# Shaping a nanobody interface against ParE

The target is plasmid stabilization system protein ParE from Hyphomicrobiales.

Target sequence: MKVTVSPDAREYITTEGRYLRARHPGAARQFLDDVKKLRQALSQFPEMGRQTDEMPAPGVLRFVMGSYLVDYEVGEDEVVILKMRHGRQRPPSVEIEDDFDYEDDASRRFDGP

Starting nanobody, numbered sequentially along the chain: EVQLVESGGGLVQAGGSLRLSCAASGFTDIFYAIGWYRQAPGKQRVVVASIFSGGATKYPDSVKGRFTISRDNAKNTVYLQMNSLKPEDTAVYYCAKGDLLAGEIDHWGQGTQVTVSS

Folding the sequences together gives this model.
């Protein structure tokens, strides 16, 4: 089954990969390798995720990939990875579990986190 | 090294219940499944429950509603709760690890005997 990545998920993967590479290049390599493996696994086992209770969106499944939550849907001929996020905010900035606030400083694009 | 150690088998009367345990350790994969399989004498080994690393579960119709697979991550243990047991459930039950990337089973436990008397 074909696996496609939404623009939102692609942007997250790119940003997270760059963030990790700036801190731990080995972790960046592992993250990108895990994303490749995720697509391979979803291609063979599209129902490996669970129905999520967080959003009333029928047909959306969630797979826990280490510290990441991957939301996807299974269509007739393809799987679409809709969104990816970290399962919790990174220390020490954990105030609430706010997944749109990964990098809140002014330089998030290239030196920030 | 991967280790899969089953326990909890035994003799039980029809209508009874048993809980099997599989201590599963020695791997860092995140794209795997743990399954329970059974093999009756002279028959092929067949799956009776699976749990994916992400938490999804699957059952064949022959045991659906009677068997429940679950996982305790703190103990690295996968359970098979078997209720309303029938003599035809008599078999050696095996824990197995599946590799979701290769699409095949890469490790088996030693098995535990379940005998259901009428």
């Amino acid at each position: 089954m074909k696996v496609t990545v939404s623009p939102d998920a692609r942007e997250y993967i790119t940003t997270e990969g760059r963030y990790l590479r700036a801190r731990h290049p080995g972790a960046a390599r592992q993250f990108l390798d895990d994303v490749k493996k995720l697509r391979q696994a979803l291609s063979q086992f599209p129902e490996m995720g669970r129905q999520t209770d967080e959003m009333p969106a029928p047909g959306v499944l969630r797979f826990v990939m280490g510290s990441y939550l991957v939301d996807y849907e299974v269509g007739e001929d393809e799987v679409v990875i809709l969104k990816m996020r970290h399962g919790r905010q990174r220390p020490p900035s954990v105030e609430i579990e706010d997944d749109f606030d990964y990098e809140d400083d002014a330089s998030r694009r290239f030196d920030g986190p | 090294e991967v280790q899969l150690v089953e326990s909890g088998g035994g003799l039980v009367q029809a209508g009874g219940s048993l809980r099997l345990s599989c201590a599963a350790s020695g791997f860092t994969d995140i794209f795997y499944a743990i399954g329970w399989y059974r093999q009756a004498p002279g028959k092929q080994r067949v799956v009776v429950a699976s749990i994916f690393s992400g938490g999804a579960t699957k059952y064949p119709d022959s045991v659906k509603g009677r068997f429940t697979i679950s996982r305790d991550n703190a103990k690295n243990t996968v359970y098979l709760q078997m209720n309303s047991l029938k003599p035809e459930d008599t078999a050696v039950y095996y824990c197995a690890k599946g590799d979701l990337l290769a699409g095949e089973i890469d490790h088996w436990g030693q098995g535990t005997q379940v005998t259901v008397s009428s």

All structures and binding effects described here are computed, not measured.

## The aromatic residues of CDR1 and CDR2

The starting nanobody serves as the current lead, and the first mutant is F31L/G55K. Binder F31, in CDR1, lies against target D34, K37, L38, A41, F63 and M65, while G55, in CDR2, grazes target R50. This mutant is predicted to be by far the weaker binder. No reliable bound structure emerges. Leucine may underfill the ring's space, or lysine may repel R50.

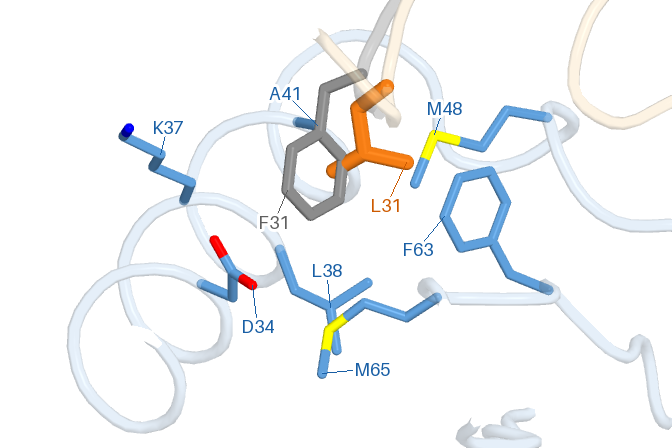
F31L overlaid on the earlier pose, with the old side chain gray, the new one orange and target residues, including L38, F63 and M65, blue. Each close-up shows one of several predicted models, with close polar atoms joined by dashes; the text counts only contacts that most of the models share.

F31Y/G55E adds a hydroxyl to the same ring and places an acid near target R50. The model suggests that this leaves affinity lower than before. The binding geometry is uncertain, but the hydroxyl may be costly to bury, or position 55 may need glycine's flexibility.

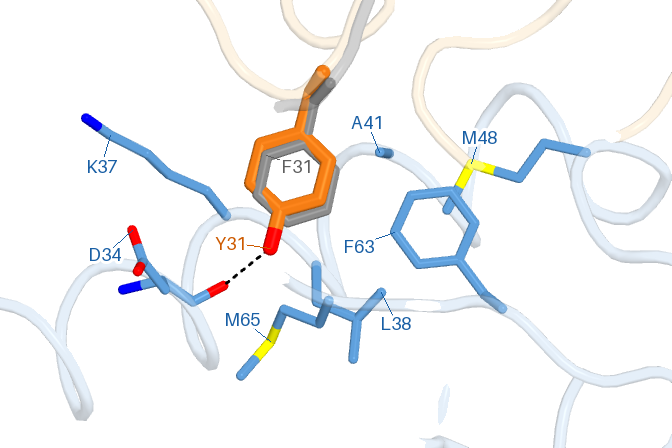
F31Y among target D34, K37, L38, F63 and M65.

F52L changes the CDR2 ring that rests on target F45 and M48. With it, the binder is expected to grip ParE less well. The mutant cannot be placed with confidence, though this single change suggests that leucine is a poor substitute for a flat aromatic face here.

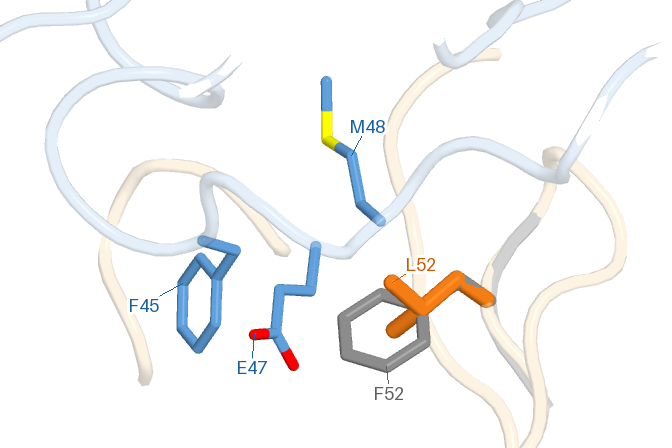
F52L overlaid on the earlier pose beside target F45, E47 and M48.

F52P/G55H replaces that ring along with the glycine near target R50. If the binder takes on both changes, its predicted engagement is severely impaired. No dependable pose is found. Proline removes the aromatic surface and may distort the backbone, while histidine could add strain of its own.

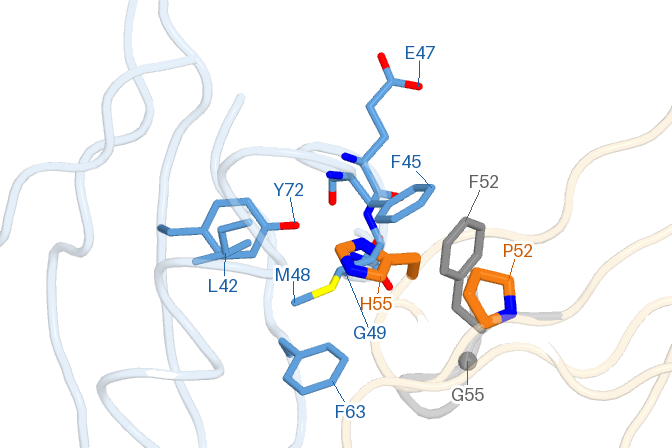
F52P/G55H overlaid on the earlier pose near target F45, E47, M48 and F63.

F52W/G55D enlarges the ring facing target F45 and M48 and puts aspartate near target R50. The computed effect on binding is strongly unfavorable. The contacts are unresolved, but tryptophan may be too bulky, and any attraction to R50 seems insufficient to compensate.

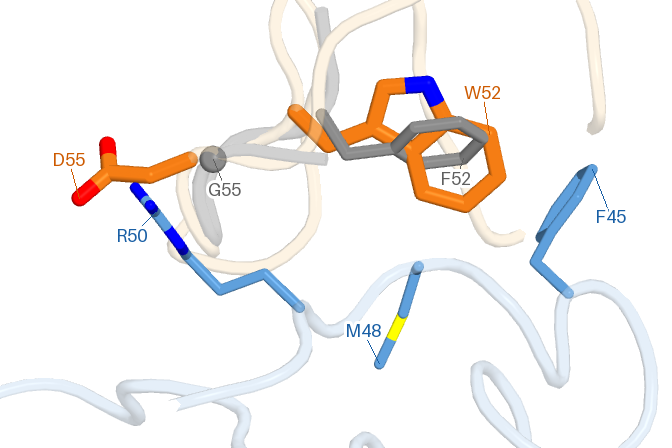
F52W/G55D with target F45, M48 and R50.

I30L/F52W pairs the same tryptophan with a change to binder I30, which touches target D34 and M65. The predicted verdict is reduced binding, again without a trustworthy structure. The loss is milder than with F52W/G55D, hinting that replacing G55 carries its own cost, although I30L clouds the comparison.

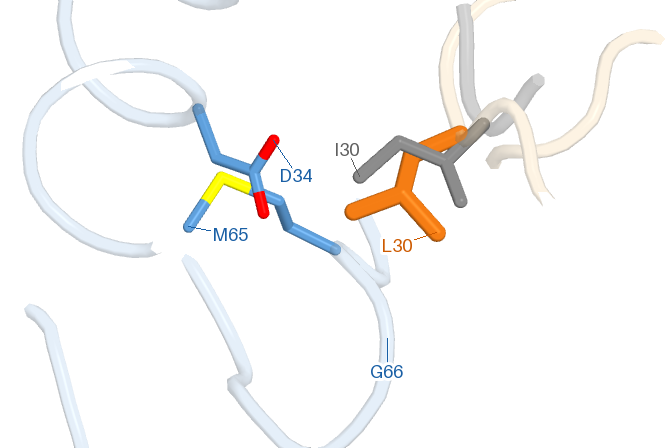
I30L beside target D34, M65 and G66.

## CDR3 on the target helix, and the neighboring strand

L100I alters a CDR3 residue that leans on target F45 and hydrogen-bonds through its backbone to target Q44. Built from the current lead, still the starting design, it is modelled as a much weaker binder. Its placement is uncertain. Since the two side chains are equal in size, shape is the likely cause: isoleucine branches closer to the backbone.

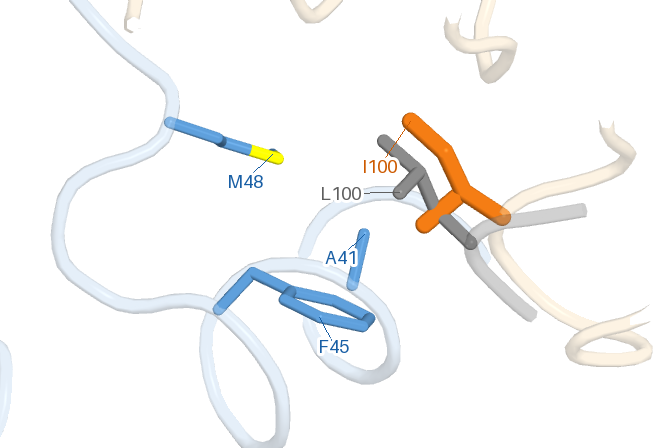
L100I facing target A41, F45 and M48.

G54Q/L101P changes two loops. Binder G54 only brushes target M48, R50 and F63, while L101 lies against target K37 and Q40 and makes backbone hydrogen bonds to Q40 and Q44. The model suggests that affinity rises, and this mutant becomes the current lead.

Q54 now reaches the target strand, contacting F63 and V64 and hydrogen-bonding to the V64 backbone. P101 sits on target Q40 and A41, and binder I30 loses touch with target D34. The added reach or a stiffer CDR3 could explain the gain, but neither change is tested alone.

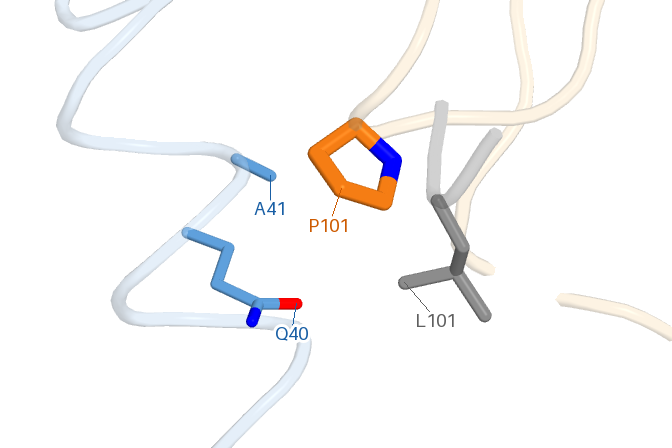
L101P at target Q40 and A41, with the old binder overlaid on the new pose.

I30V/I105V trims two binder isoleucines: I30 touches target M65, and I105 in CDR3 has no lasting target contact. With these changes, the binder is predicted to grip ParE better, and it becomes the current lead. V30 meets target F63, and binder D29 gains a salt bridge to target K37. CDR1 may settle more comfortably with valine, though I105V could also contribute.

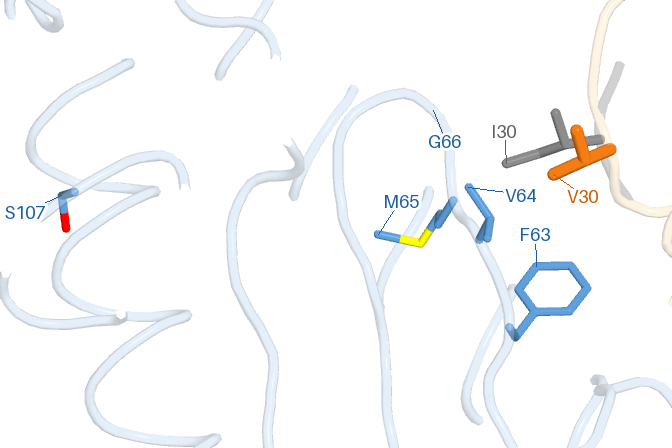
I30V near target F63, V64 and M65.

A102S adds a hydroxyl to a CDR3 residue with no steady hold on the target. Predicted engagement is greatly enhanced, making this the current lead.

The S102 backbone hydrogen-bonds to target Q44. Binder F52 gains contact with target E47, L100 with target M48, and P101 with target K37, while binder A56 leaves M48 and P101 leaves A41. Because the new bond uses the backbone, serine probably acts indirectly, favoring a loop shape that seats the interface better.

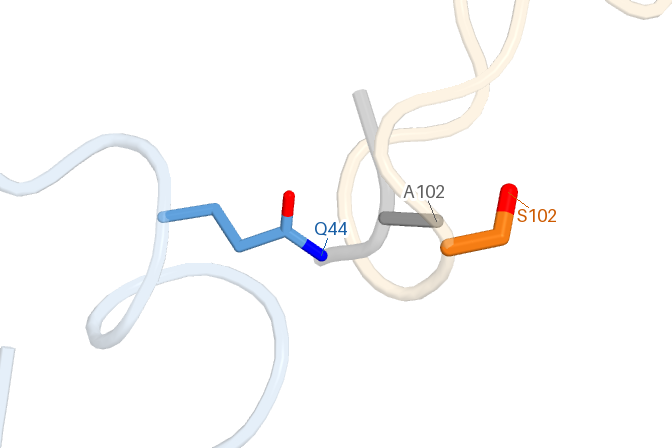
A102S beside target Q44, with the old binder overlaid on the new pose.

V105M lengthens a binder side chain that has no stable contact with ParE. Its computed effect is strongly unfavorable. M105 has no steady partner either, yet binder L100 loses target M48, and P101 loses both target K37 and the backbone hydrogen bond it makes to Q44 in the current lead. Position 105 may therefore help set the shape of CDR3.

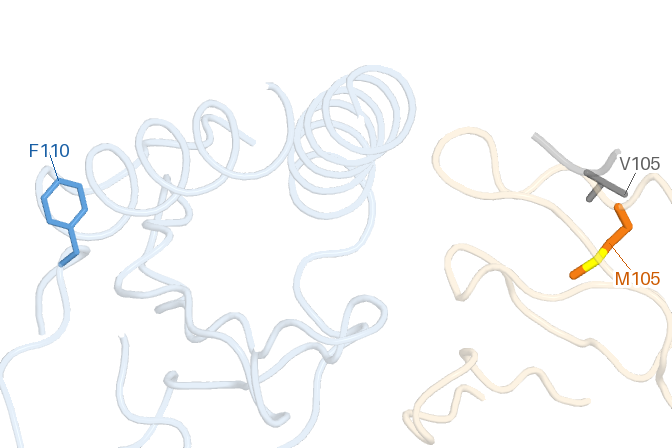
V105M with target F110.

## The hydrophobic center

S53Y/L100N changes binder S53, which skims target F63, and L100, now nestled against target A41, F45 and M48. The modelled verdict is sharply reduced binding, with no convincing pose. Asparagine is probably too polar for this patch, and tyrosine may crowd F63.

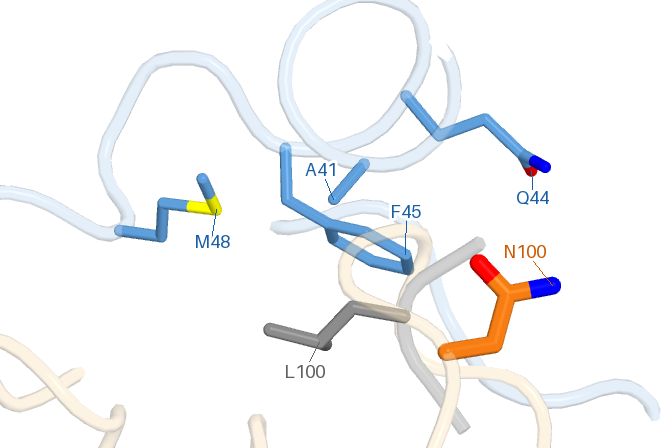
L100N overlaid on the earlier pose at target A41, Q44, F45 and M48.

F31P/L100F alters that leucine together with the ring covering target D34, K37, L38, F63 and M65. Against the current lead, this mutant is predicted to bind far more weakly. Its contacts cannot be assigned reliably. Proline likely leaves a gap at one site, while phenylalanine may overfill the other.

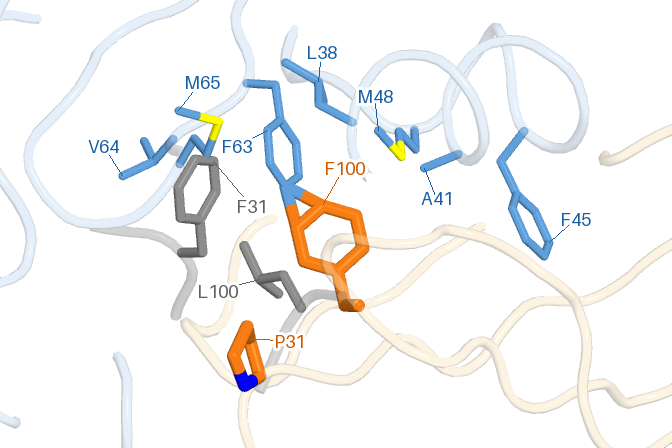
F31P/L100F among target L38, A41, F45, M48, F63 and M65.

L100I returns, this time in a lead whose leucine contacts target A41, F45 and M48. The model suggests that affinity falls. Isoleucine keeps those partners and binder P101 regains target A41, but P101 and S102 both lose their backbone hydrogen bonds to target Q44. Branching near the backbone may nudge the loop out of position, which would also fit the earlier L100I result.

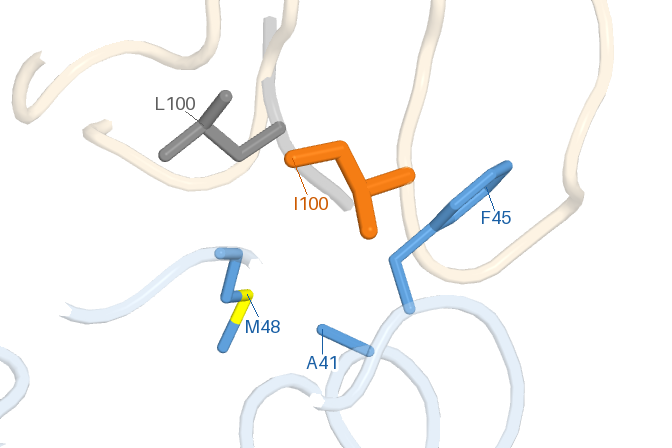
L100I against target A41, F45 and M48.

## The loop flanks and polar contacts

D29I/F31Y removes the binder's salt bridge to target K37 and adds a hydroxyl to the ring on target L38, F63 and M65. With both changes, the binder is expected to grip far less well. No clear pose results. Losing the charge pair and burying a polar group are both plausible costs.

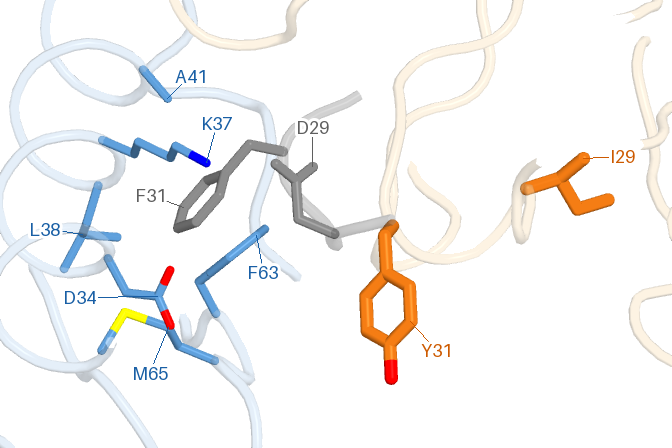
D29I/F31Y overlaid on the earlier pose near target D34, K37, L38 and F63.

E104D shortens a CDR3 acid that makes no persistent target contact. If the binder takes on this change, its engagement is predicted to be impaired. D104 likewise lacks a steady partner, but binder L100 loses target A41 and M48, and P101 gains A41 while losing its hydrogen bond to target Q44. With charge unchanged, glutamate's length may be what supports the loop.

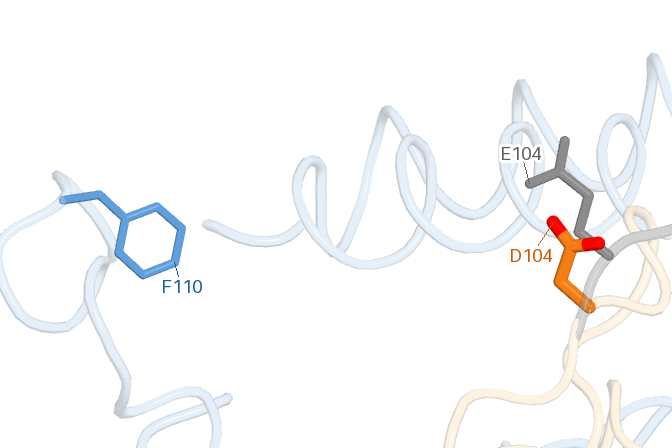
E104D with target F110.

Q54W/P101D changes two contact points. Binder Q54 lies on target F63 and V64, hydrogen-bonding to the V64 backbone and, through its own backbone, to target R50. P101 touches target K37 and Q40 and bonds to Q44. The computed effect is strongly unfavorable, and the bound geometry is unresolved. Tryptophan probably cannot reproduce glutamine's fit, and aspartate may loosen CDR3.

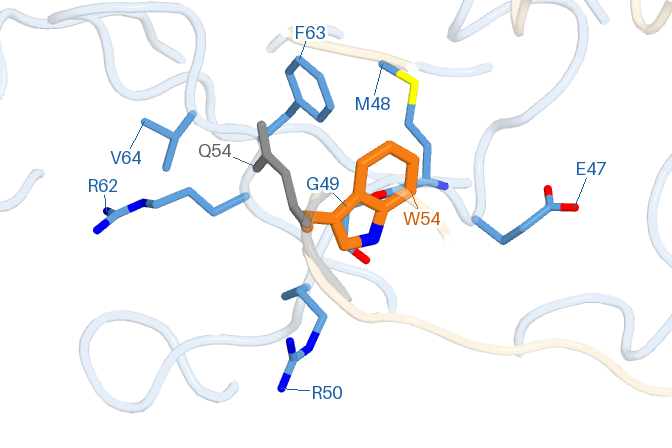
Q54W overlaid on the earlier pose near target M48, R50, F63 and V64.

## The whole interface

The best design carries I30V/G54Q/L101P/A102S/I105V. It is predicted to bind far better than the start, and its interface is modelled with confidence.

Final sequence: EVQLVESGGGLVQAGGSLRLSCAASGFTDVFYAIGWYRQAPGKQRVVVASIFSQGATKYPDSVKGRFTISRDNAKNTVYLQMNSLKPEDTAVYYCAKGDLPSGEVDHWGQGTQVTVSS

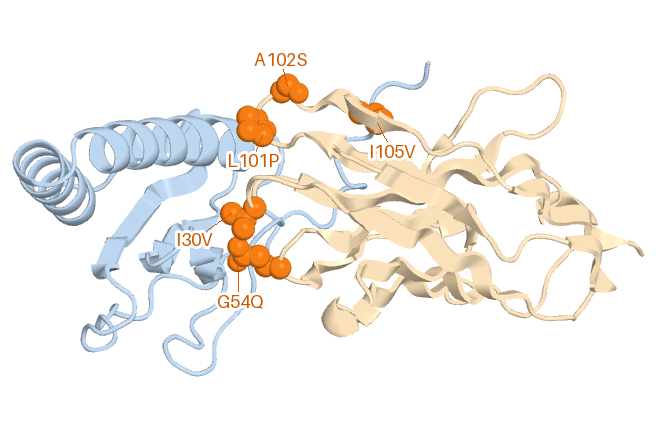
The final complex, with ParE pale blue, the binder pale orange and side chains that differ from the start as orange spheres.

The predictions favor a closely fitted hydrophobic center on the binder: F31 against target L38, F63 and M65, F52 against target F45 and M48, and L100 against target A41, F45 and M48. V30 adds a small nonpolar contact with target F63.

Around this center they favor matched polar groups. Binder D29 pairs with target K37, binder K58 with target E47, and binder Q54 with the backbone of target V64. In CDR3, P101 and S102 offer their backbones to target Q44, apparently supported by E104 and the compact V105.

The predictions argue most directly against leucine at binder position 52, isoleucine at 100, aspartate at 104 and methionine at 105, each tested alone. Every mutant replacing F31 or G55 also fares worse, though always with a second change present. Even a conservative substitution deserves caution if it could shift the CDR3 backbone away from target Q44.